# A minibinder on the helical surface of cobalamin adenosyltransferase

A lysine projects from the middle of a largely nonpolar patch on bacterial cobalamin adenosyltransferase. A methionine and a leucine lie to one side, several alanines to the other, and the end of the protein chain runs close by.

Target sequence: MQSVIVKKSISAELADMIIKSAIAAAIAVKKYMVIAIVDESGHLKTFHRMDGSALISIEVAQIKAYSAVANAWGFATHEIFEQSQKSPATKVGIPLLPNYTVLGGGFPIRVDGNIVGGIGVSGGSIEEDISIAQAALEIIK

Starting binder, 75 residues: VAEDQLRFAQRFKKFVKNPKAKRLIERVIRQLEDGVEAEDVAEDAARNATTPATKVLAVVVRIELERFEREAAAQ

Predicted starting complex, target first:
Amino acid sequence: MQSVIVKKSISAELADMIIKSAIAAAIAVKKYMVIAIVDESGHLKTFHRMDGSALISIEVAQIKAYSAVANAWGFATHEIFEQSQKSPATKVGIPLLPNYTVLGGGFPIRVDGNIVGGIGVSGGSIEEDISIAQAALEIIK
Amino acid sequence: VAEDQLRFAQRFKKFVKNPKAKRLIERVIRQLEDGVEAEDVAEDAARNATTPATKVLAVVVRIELERFEREAAAQ
């Protein structure tokens, strides 16, 4: 029997390197993004707001990062969307949750099989947000 | 400036796990160790970036090596 549990959390150094990779991916497609990284408990770890990004992306990037960690199954936010369509209750109910989104661009960050945090990218189309988040994580896979 | 650029590349390599991106950052490190100019290192990385991961890495290299150059020039 144990009174506590151990959770692995993303380091600041790794979060900073993922941010640099996301910025590079956004620059490569000439888009201005907000990028947020949360720890394994959904608390903000690192944040970057590119000049030229939309104000709404400040909050949306953070919500995407949180949503990618807060689910029990390690789904990206666009995968949560797919799951939400499986019943009328989740289809209607999930979009009504405060501080939660099924908009694509949120991904869990995995290191050695552990979800240690989440990334959220906002500022382009949903497809662009997804692609940039994926590209940022590809170098650590 | 060259020492700072090399130190950055070595630190960044620690987090690169993608095999092709790993080889590219190792190439960058060797060129910096050999005294190749940062502009030429960045251009070479871009030429050798054939996958999404290596293209992102090449852009990271360009941005960060140029940043160190700008900071040195501003002193």
């Amino acid at each position: 029997m144990q009174s506590v549990i151990v959770k692995k959390s993303i380091s600041a150094e790794l979060a900073d390197m993922i941010i640099k990779s996301a910025i590079a991916a956004a620059i490569a497609v000439k888009k201005y993004m907000v990028i947020a990284i949360v720890d394994e408990s959904g608390h903000l770890k690192t944040f970057h707001r590119m000049d030229g990004s939309a104000l709404i992306s400040i909050e949306v990037a953070q919500i995407k990062a949180y949503s990618a960690v807060a689910n029990a199954w390690g789904f990206a936010t666009h995968e949560i969307f797919e799951q939400s369509q499986k019943s009328p209750a989740t289809k209607v109910g999930i979009p009504l949750l405060p501080n939660y989104t099924v908009l694509g661009g949120g991904f869990p960050i995995r290191v050695d099989g552990n979800i240690v945090g989440g990334i959220g990218v906002s500022g382009g189309s949903i497809e662009e947000d997804i692609s940039i988040a994926q590209a940022a994580l590809e170098i650590i896979k | 400036v060259a020492e700072d650029q090399l130190r950055f590349a070595q630190r960044f390599k620690k987090f690169v796990k993608n095999p092709k991106a790993k080889r590219l950052i190792e190439r960058v490190i060797r060129q910096l160790e050999d005294g190749v100019e940062a502009e030429d290192v960045a251009e070479d990385a871009a030429r050798n970036a054939t996958t999404p991961a290596t293209k992102v890495l090449a852009v990271v290299v360009r941005i960060e090596l140029e940043r160190f150059e700008r900071e040195a020039a501003a002193q």

All structures and binding effects described here are computed, and only experiment could confirm them.

In the starting complex, binder Phe8 and Glu64 flank that lysine, target Lys20. The binder's first helix covers target Met17, the following loop meets the target's C terminus, and the fourth helix lies across the alanines. Below, target residues are labelled as such, and all others belong to the binder. Each design is made from the template, the best design so far.

## p.Asn18His and p.Glu64Leu

Asn18, in the loop, forms backbone hydrogen bonds with target Ile139 and Lys141, while Glu64, in helix 4, forms a salt bridge with target Lys20. In brief, the prediction is much worse. Neither new residue can be placed reliably, so contacts offer no explanation, although leucine cannot form the salt bridge.

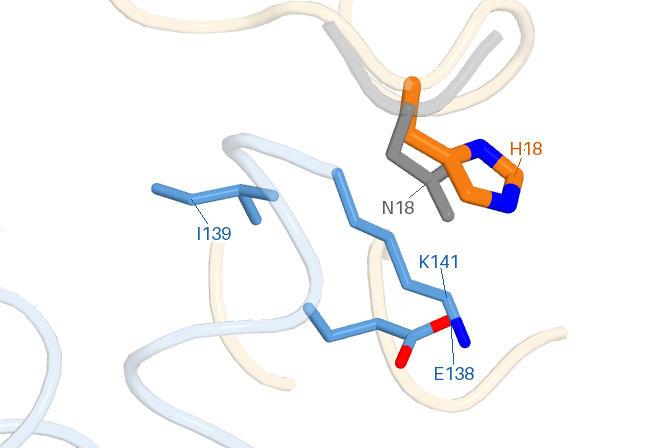
The p.Asn18His change, with the old side chain gray, the new one orange, and target Glu138, Ile139 and Lys141 blue. In every panel, a dashed line is a polar contact in that particular model; the text goes by what most predictions agree on, which may be fewer bonds.

## p.Phe15Trp and p.Lys17His

Phe15, in helix 1, rests on target Glu13, Leu14 and Met17. Loop residue Lys17 touches the target's last three residues and pairs with target Asp112. These changes are predicted to be detrimental to binding. Tryptophan keeps the packing and adds a hydrogen bond to target Glu13, but histidine loses the salt bridge. That loss or the bulkier ring may be responsible.

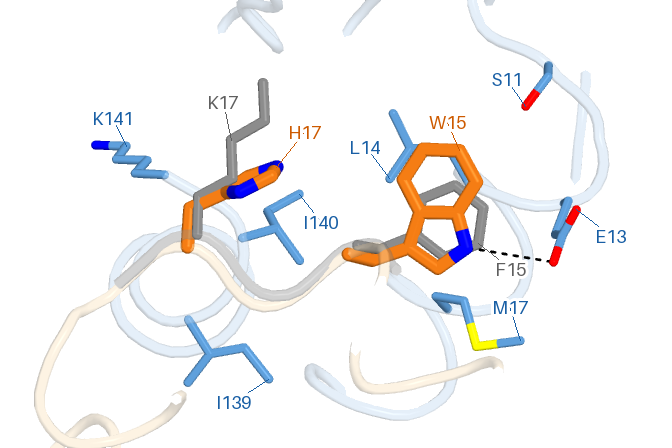
The p.Phe15Trp and p.Lys17His changes near target Glu13, Met17 and Ile139.

## p.Phe8Glu and p.Arg11Ile

In helix 1, Phe8 lies against target Lys20 and Arg11 pairs with target Glu13. Computed affinity declines relative to the template. Glu8 gains a salt bridge to the lysine, while Ile11 keeps only a packing contact. The new ion pair apparently does not repay the loss of a ring and another ion pair.

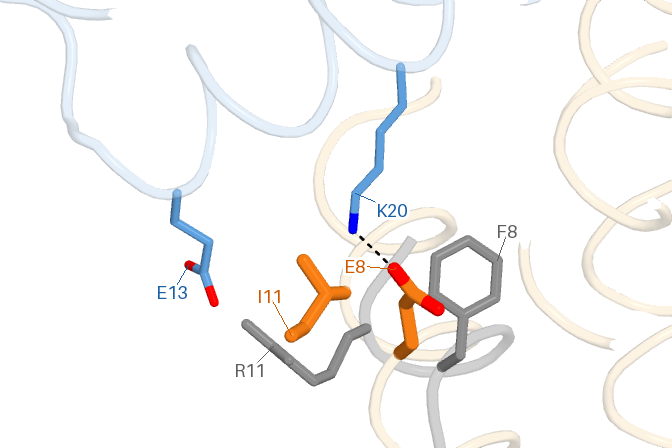
The p.Phe8Glu and p.Arg11Ile changes beside target Glu13 and Lys20.

## p.Lys55Thr and p.Val60Leu

In helix 4, Lys55 has no lasting target contact, and Val60 grazes target Lys20, Ser21 and Ala24. With these changes, the binder is expected to bind more avidly. Leu60 settles against target Lys20 and Ser21, Thr55 brushes target Ala28, and Val59 gains target Ile27. Fuller packing may help, though neither change is tested alone. This design becomes the template.

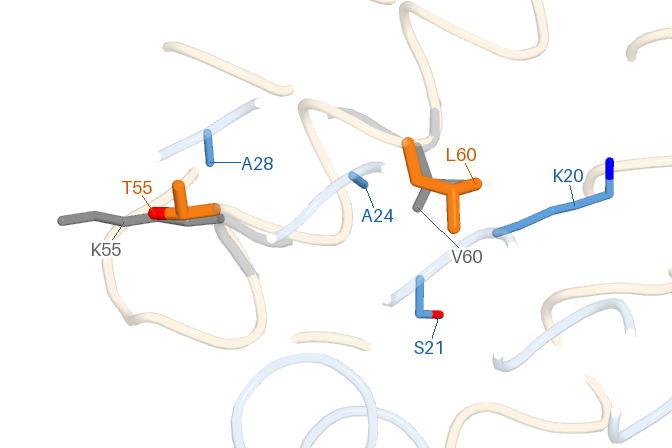
The p.Val60Leu and p.Lys55Thr changes facing target Lys20, Ser21, Ala24 and Ala28.

## p.Asn18Arg and p.Ile63Gln

Asn18 bonds to the target's terminal backbone, and Ile63, in helix 4, covers target Ala24 and Ile27. The pair seems to hurt predicted binding. Arg18 trades the backbone bonds for a salt bridge with target Glu138, and Gln63 keeps only target Ile27. The backbone pairing may be worth more than the added charge attraction.

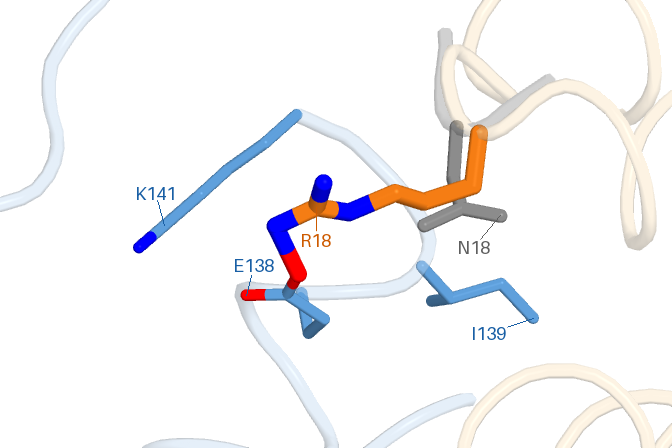
The p.Asn18Arg change near target Glu138, Ile139 and Lys141.

## p.Ile63Met and p.Glu64Arg

Ile63 sits on target Ala24 and Ile27, and Glu64 pairs with target Lys20. Modelled association is strongly disfavored relative to the template. Methionine keeps its predecessor's contacts and adds target Ile23, but Arg64 finds no stable partner. Reversing the charge beside the lysine is the likelier cause.

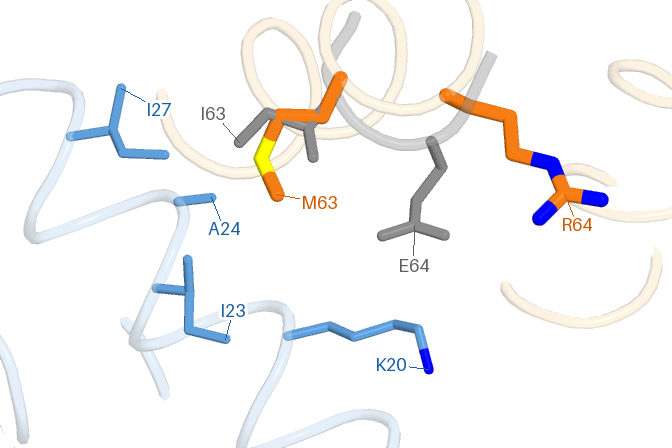
The p.Ile63Met and p.Glu64Arg changes with target Lys20, Ile23, Ala24 and Ile27.

## p.Asn18Asp and p.Leu60Tyr

Asn18 holds target Ile139 and Lys141, while Leu60 meets target Lys20 and Ser21. The computed verdict is far worse. Tyrosine adds packing against target Ala24, but Asp18 loses the backbone bonds and lies near target Glu138. Repulsion between the acids may unsettle the loop.

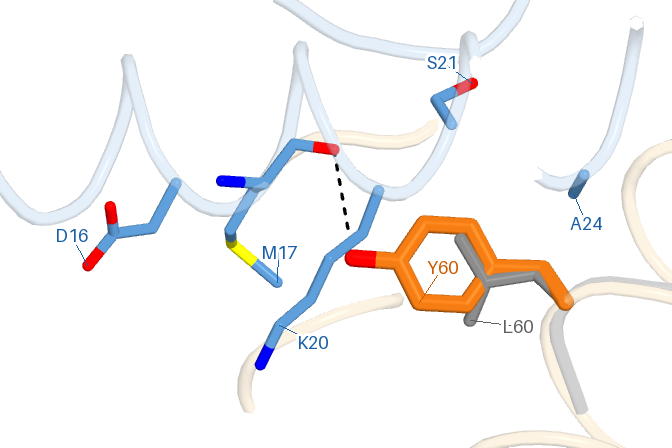
The p.Leu60Tyr change beside target Lys20, Ser21 and Ala24.

## p.Leu57Ser and p.Val59Ile

In helix 4, Leu57 just reaches target Ile139, and Val59 covers target Ala24, Ile27 and Ala28. Applied together, the changes are predicted to impair binding. Both positions keep their partners, but Phe8, Val16 and Ile63 each lose a contact. Altered support for the helix could shift the fit.

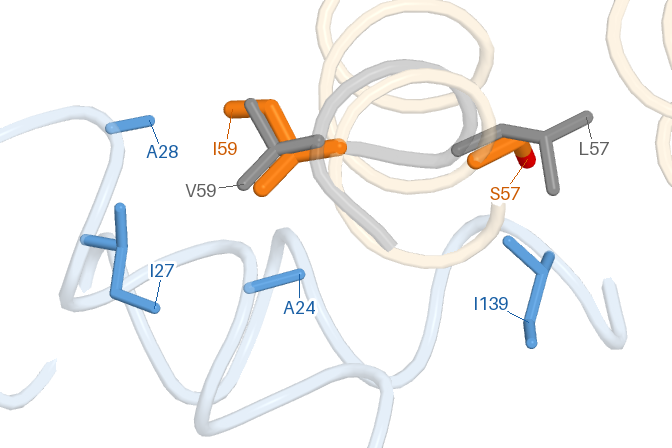
The p.Val59Ile and p.Leu57Ser changes with target Ala24, Ile27, Ala28 and Ile139.

## p.Ala9Met and p.Pro52Thr

Neither Ala9 in helix 1 nor Pro52 in helix 4 touches the target consistently. In silico, affinity improves over the template. Thr52 now rests on target Ala135, while Met9 still has no steady partner there. The added contact may help, as might an effect within the binder. Both changes pass into the template.

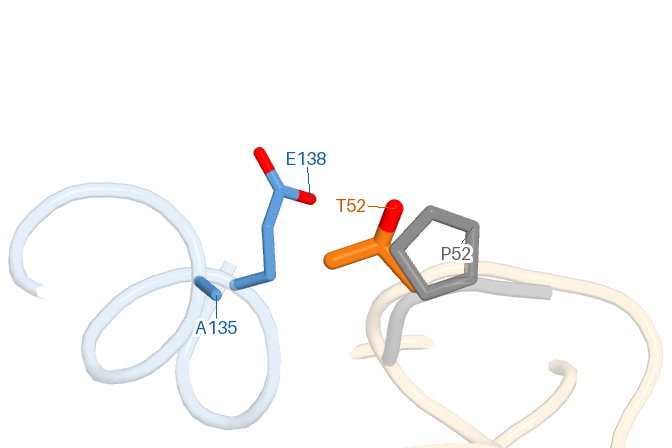
The p.Pro52Thr change near target Ala135 and Glu138.

## p.Phe15Lys and p.Leu57Gln

Phe15 spans target Glu13, Leu14 and Met17, and Leu57 has no stable target contact in this template. This design is expected to bind much less avidly. Lys15 pairs with the glutamate but leaves the two nonpolar residues, and Gln57 only skims target Ser21 and Ile139. Uncovering the hydrophobic patch probably costs more than the salt bridge returns.

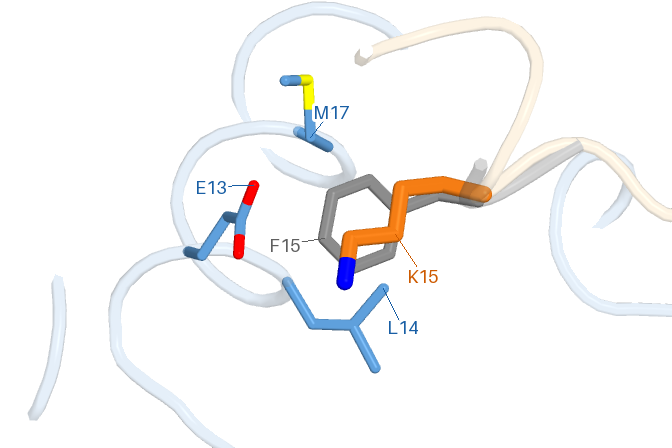
The p.Phe15Lys change facing target Glu13, Leu14 and Met17.

## p.Phe12Arg and p.Asn18Ser

Phe12, in helix 1, bridges target Met17 and Ile139, and Asn18 bonds to the terminal backbone. The changes appear to hurt modelled binding badly. Arg12 hydrogen-bonds to target Ser21 and the backbone of target Met17 but releases the isoleucine, while Ser18 loses the backbone bonds. Both may loosen the hold on the target's C terminus.

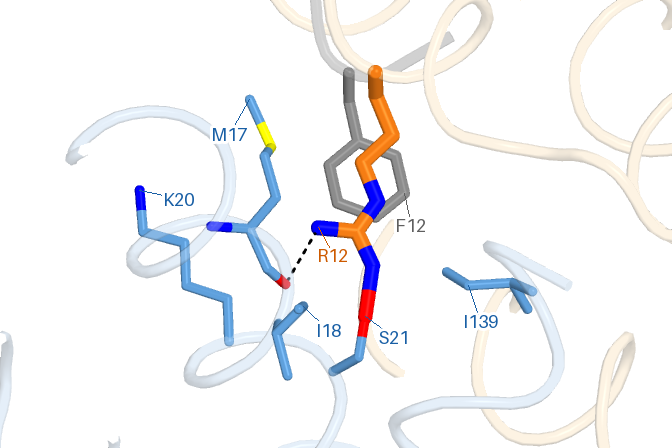
The p.Phe12Arg change among target Met17, Ser21 and Ile139.

## p.Val59Ala and p.Glu64Lys

Val59 covers target Ala24, Ile27 and Ala28, and Glu64 pairs with target Lys20. Predicted association is heavily disfavored. Ala59 reaches only target Ala24, and Lys64 scarcely meets the target lysine. Reduced packing and the missing salt bridge plausibly both contribute.

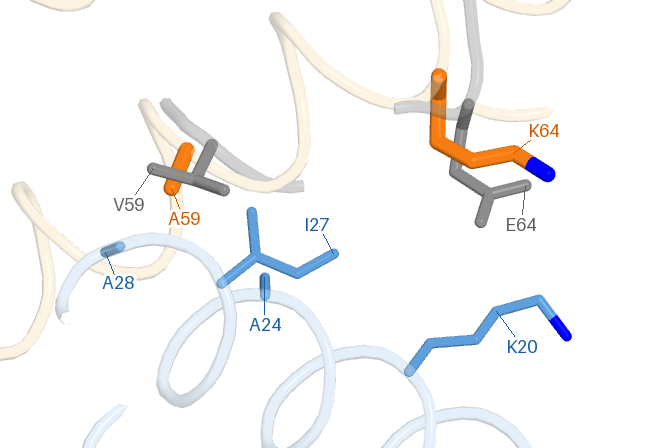
The p.Val59Ala and p.Glu64Lys changes with target Lys20, Ala24, Ile27 and Ala28.

## p.Phe8Glu and p.Phe15Leu

Phe8 lies on target Met17 and Lys20, and Phe15 on target Glu13, Leu14 and Met17. In a word, the prediction is worse. Leu15 keeps the same partners. Glu8 pairs with the lysine but approaches target Asp16, and Phe12 and Val59 lose some packing. Repulsion and a looser fit may offset the added salt bridges, which include one from Arg11 to target Asp16.

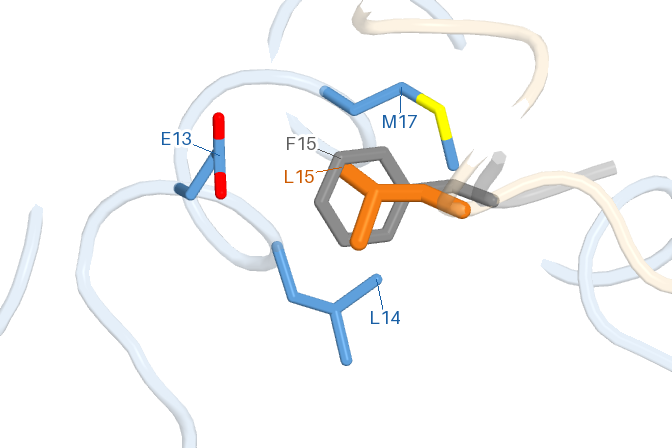
The p.Phe15Leu change beside target Glu13, Leu14 and Met17.

## p.Lys17Ser and p.Glu64Pro

Lys17 bonds to the backbone of target Ile139 and touches target Ile140 and Lys141, while Glu64 pairs with target Lys20. These changes are predicted to be highly detrimental. Ser17 keeps the bond but loses target Lys141, and Pro64 disengages from the target. Besides removing the salt bridge, proline probably distorts helix 4.

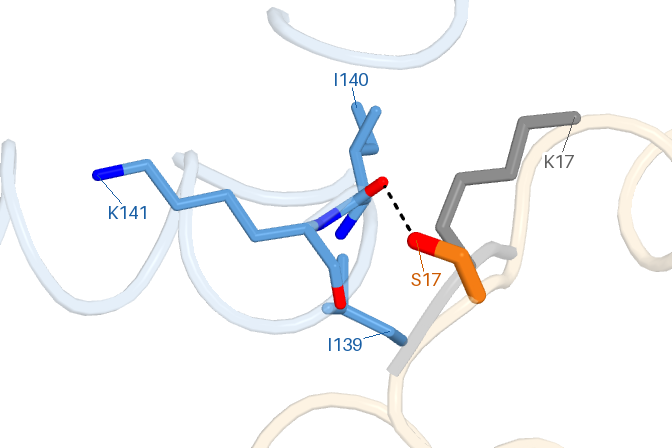
The p.Lys17Ser change along target Ile139, Ile140 and Lys141.

## p.Phe8Tyr and p.Ala53Glu

Phe8 contacts target Met17 and Lys20, and Ala53, in helix 4, abuts target Glu138. Computed affinity falls below the template's. Tyrosine preserves the ring's contacts, but Glu53 brings two acids together, and Thr52 loses target Ala135. Charge repulsion is a plausible cause.

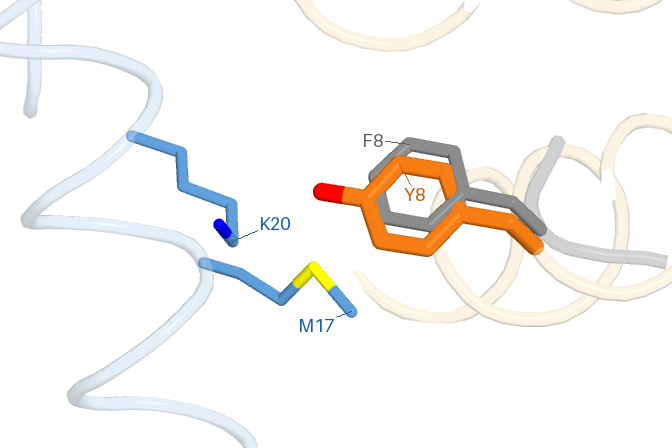
The p.Phe8Tyr change against target Met17 and Lys20.

## p.Arg11Pro and p.Lys17His

Arg11 pairs with target Glu13, and Lys17 lies along the target's last three residues. The binder is expected to hold the target far less tightly. Pro11 makes only glancing contacts, His17 loses target Lys141, and Phe8, Phe12 and Ile63 shed packing. Although Lys14 takes over the salt bridge, proline may disrupt helix 1.

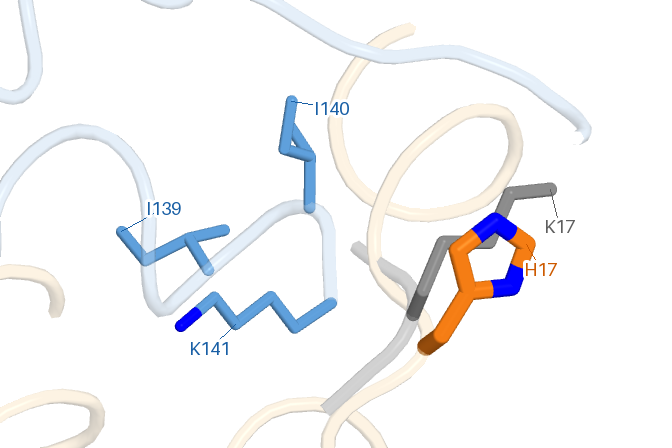
The p.Lys17His change along target Ile139, Ile140 and Lys141.

## p.Leu60Val and p.Ile63Arg

Leu60 meets target Lys20 and Ser21, and Ile63 covers target Ala24 and Ile27. The pair seems to matter little for predicted binding, and the template stays. Val60 makes only light contact, while Arg63 retains target Ile27. The thinner packing does not explain the even result, which cautions against crediting Leu60 alone for the earlier gain.

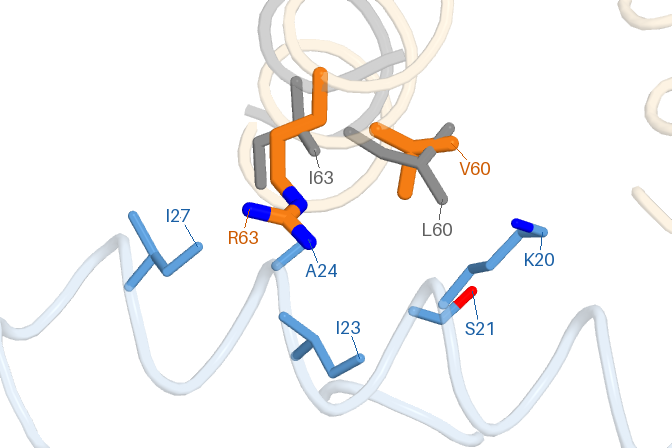
The p.Leu60Val and p.Ile63Arg changes facing target Lys20, Ser21, Ala24 and Ile27.

## p.Phe8Tyr and p.Phe15Met

Phe8 rests on target Met17 and Lys20, and Phe15 on target Glu13, Leu14 and Met17. Modelled association is disfavored relative to the template. Tyr8 now merely brushes the lysine, Met15 keeps the same partners, and Val59 loses target Ala28. The original rings may fit this surface more closely.

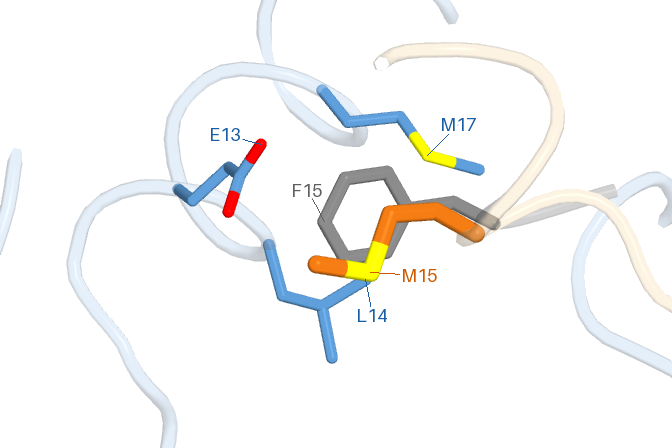
The p.Phe15Met change beside target Glu13, Leu14 and Met17.

## What the target asks of a binder

The best design carries p.Ala9Met, p.Pro52Thr, p.Lys55Thr and p.Val60Leu. It is predicted to bind far better than the starting binder, with a confidently modelled interface.

Final sequence: VAEDQLRFMQRFKKFVKNPKAKRLIERVIRQLEDGVEAEDVAEDAARNATTTATTVLAVLVRIELERFEREAAAQ

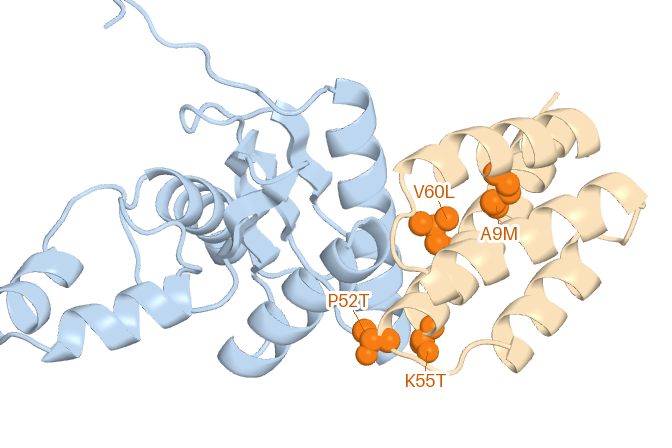
The final complex, with the target pale blue, the binder pale orange, and side chains that differ from the start as orange spheres.

Because the changes come in pairs, preferences at single positions remain inferences. The predictions favor phenylalanines at binder positions 8, 12 and 15 around target Met17, with Arg11 opposite target Glu13. They also favor an acid at position 64 opposite target Lys20, since every design that replaces Glu64 fares far worse. In the loop, they favor Lys17 and Asn18, whose backbones pair with the target's C terminus.

Along helix 4, the favored surface is uncharged and mostly aliphatic: Thr52, Ala53, Val56, Val59, Leu60 and Ile63, although valine at 60 with arginine at 63 is tolerated. The predictions discourage acids near target Glu138, positive charge at position 64, proline at positions 11 and 64, and giving up aromatic packing or backbone hydrogen bonds for a new salt bridge.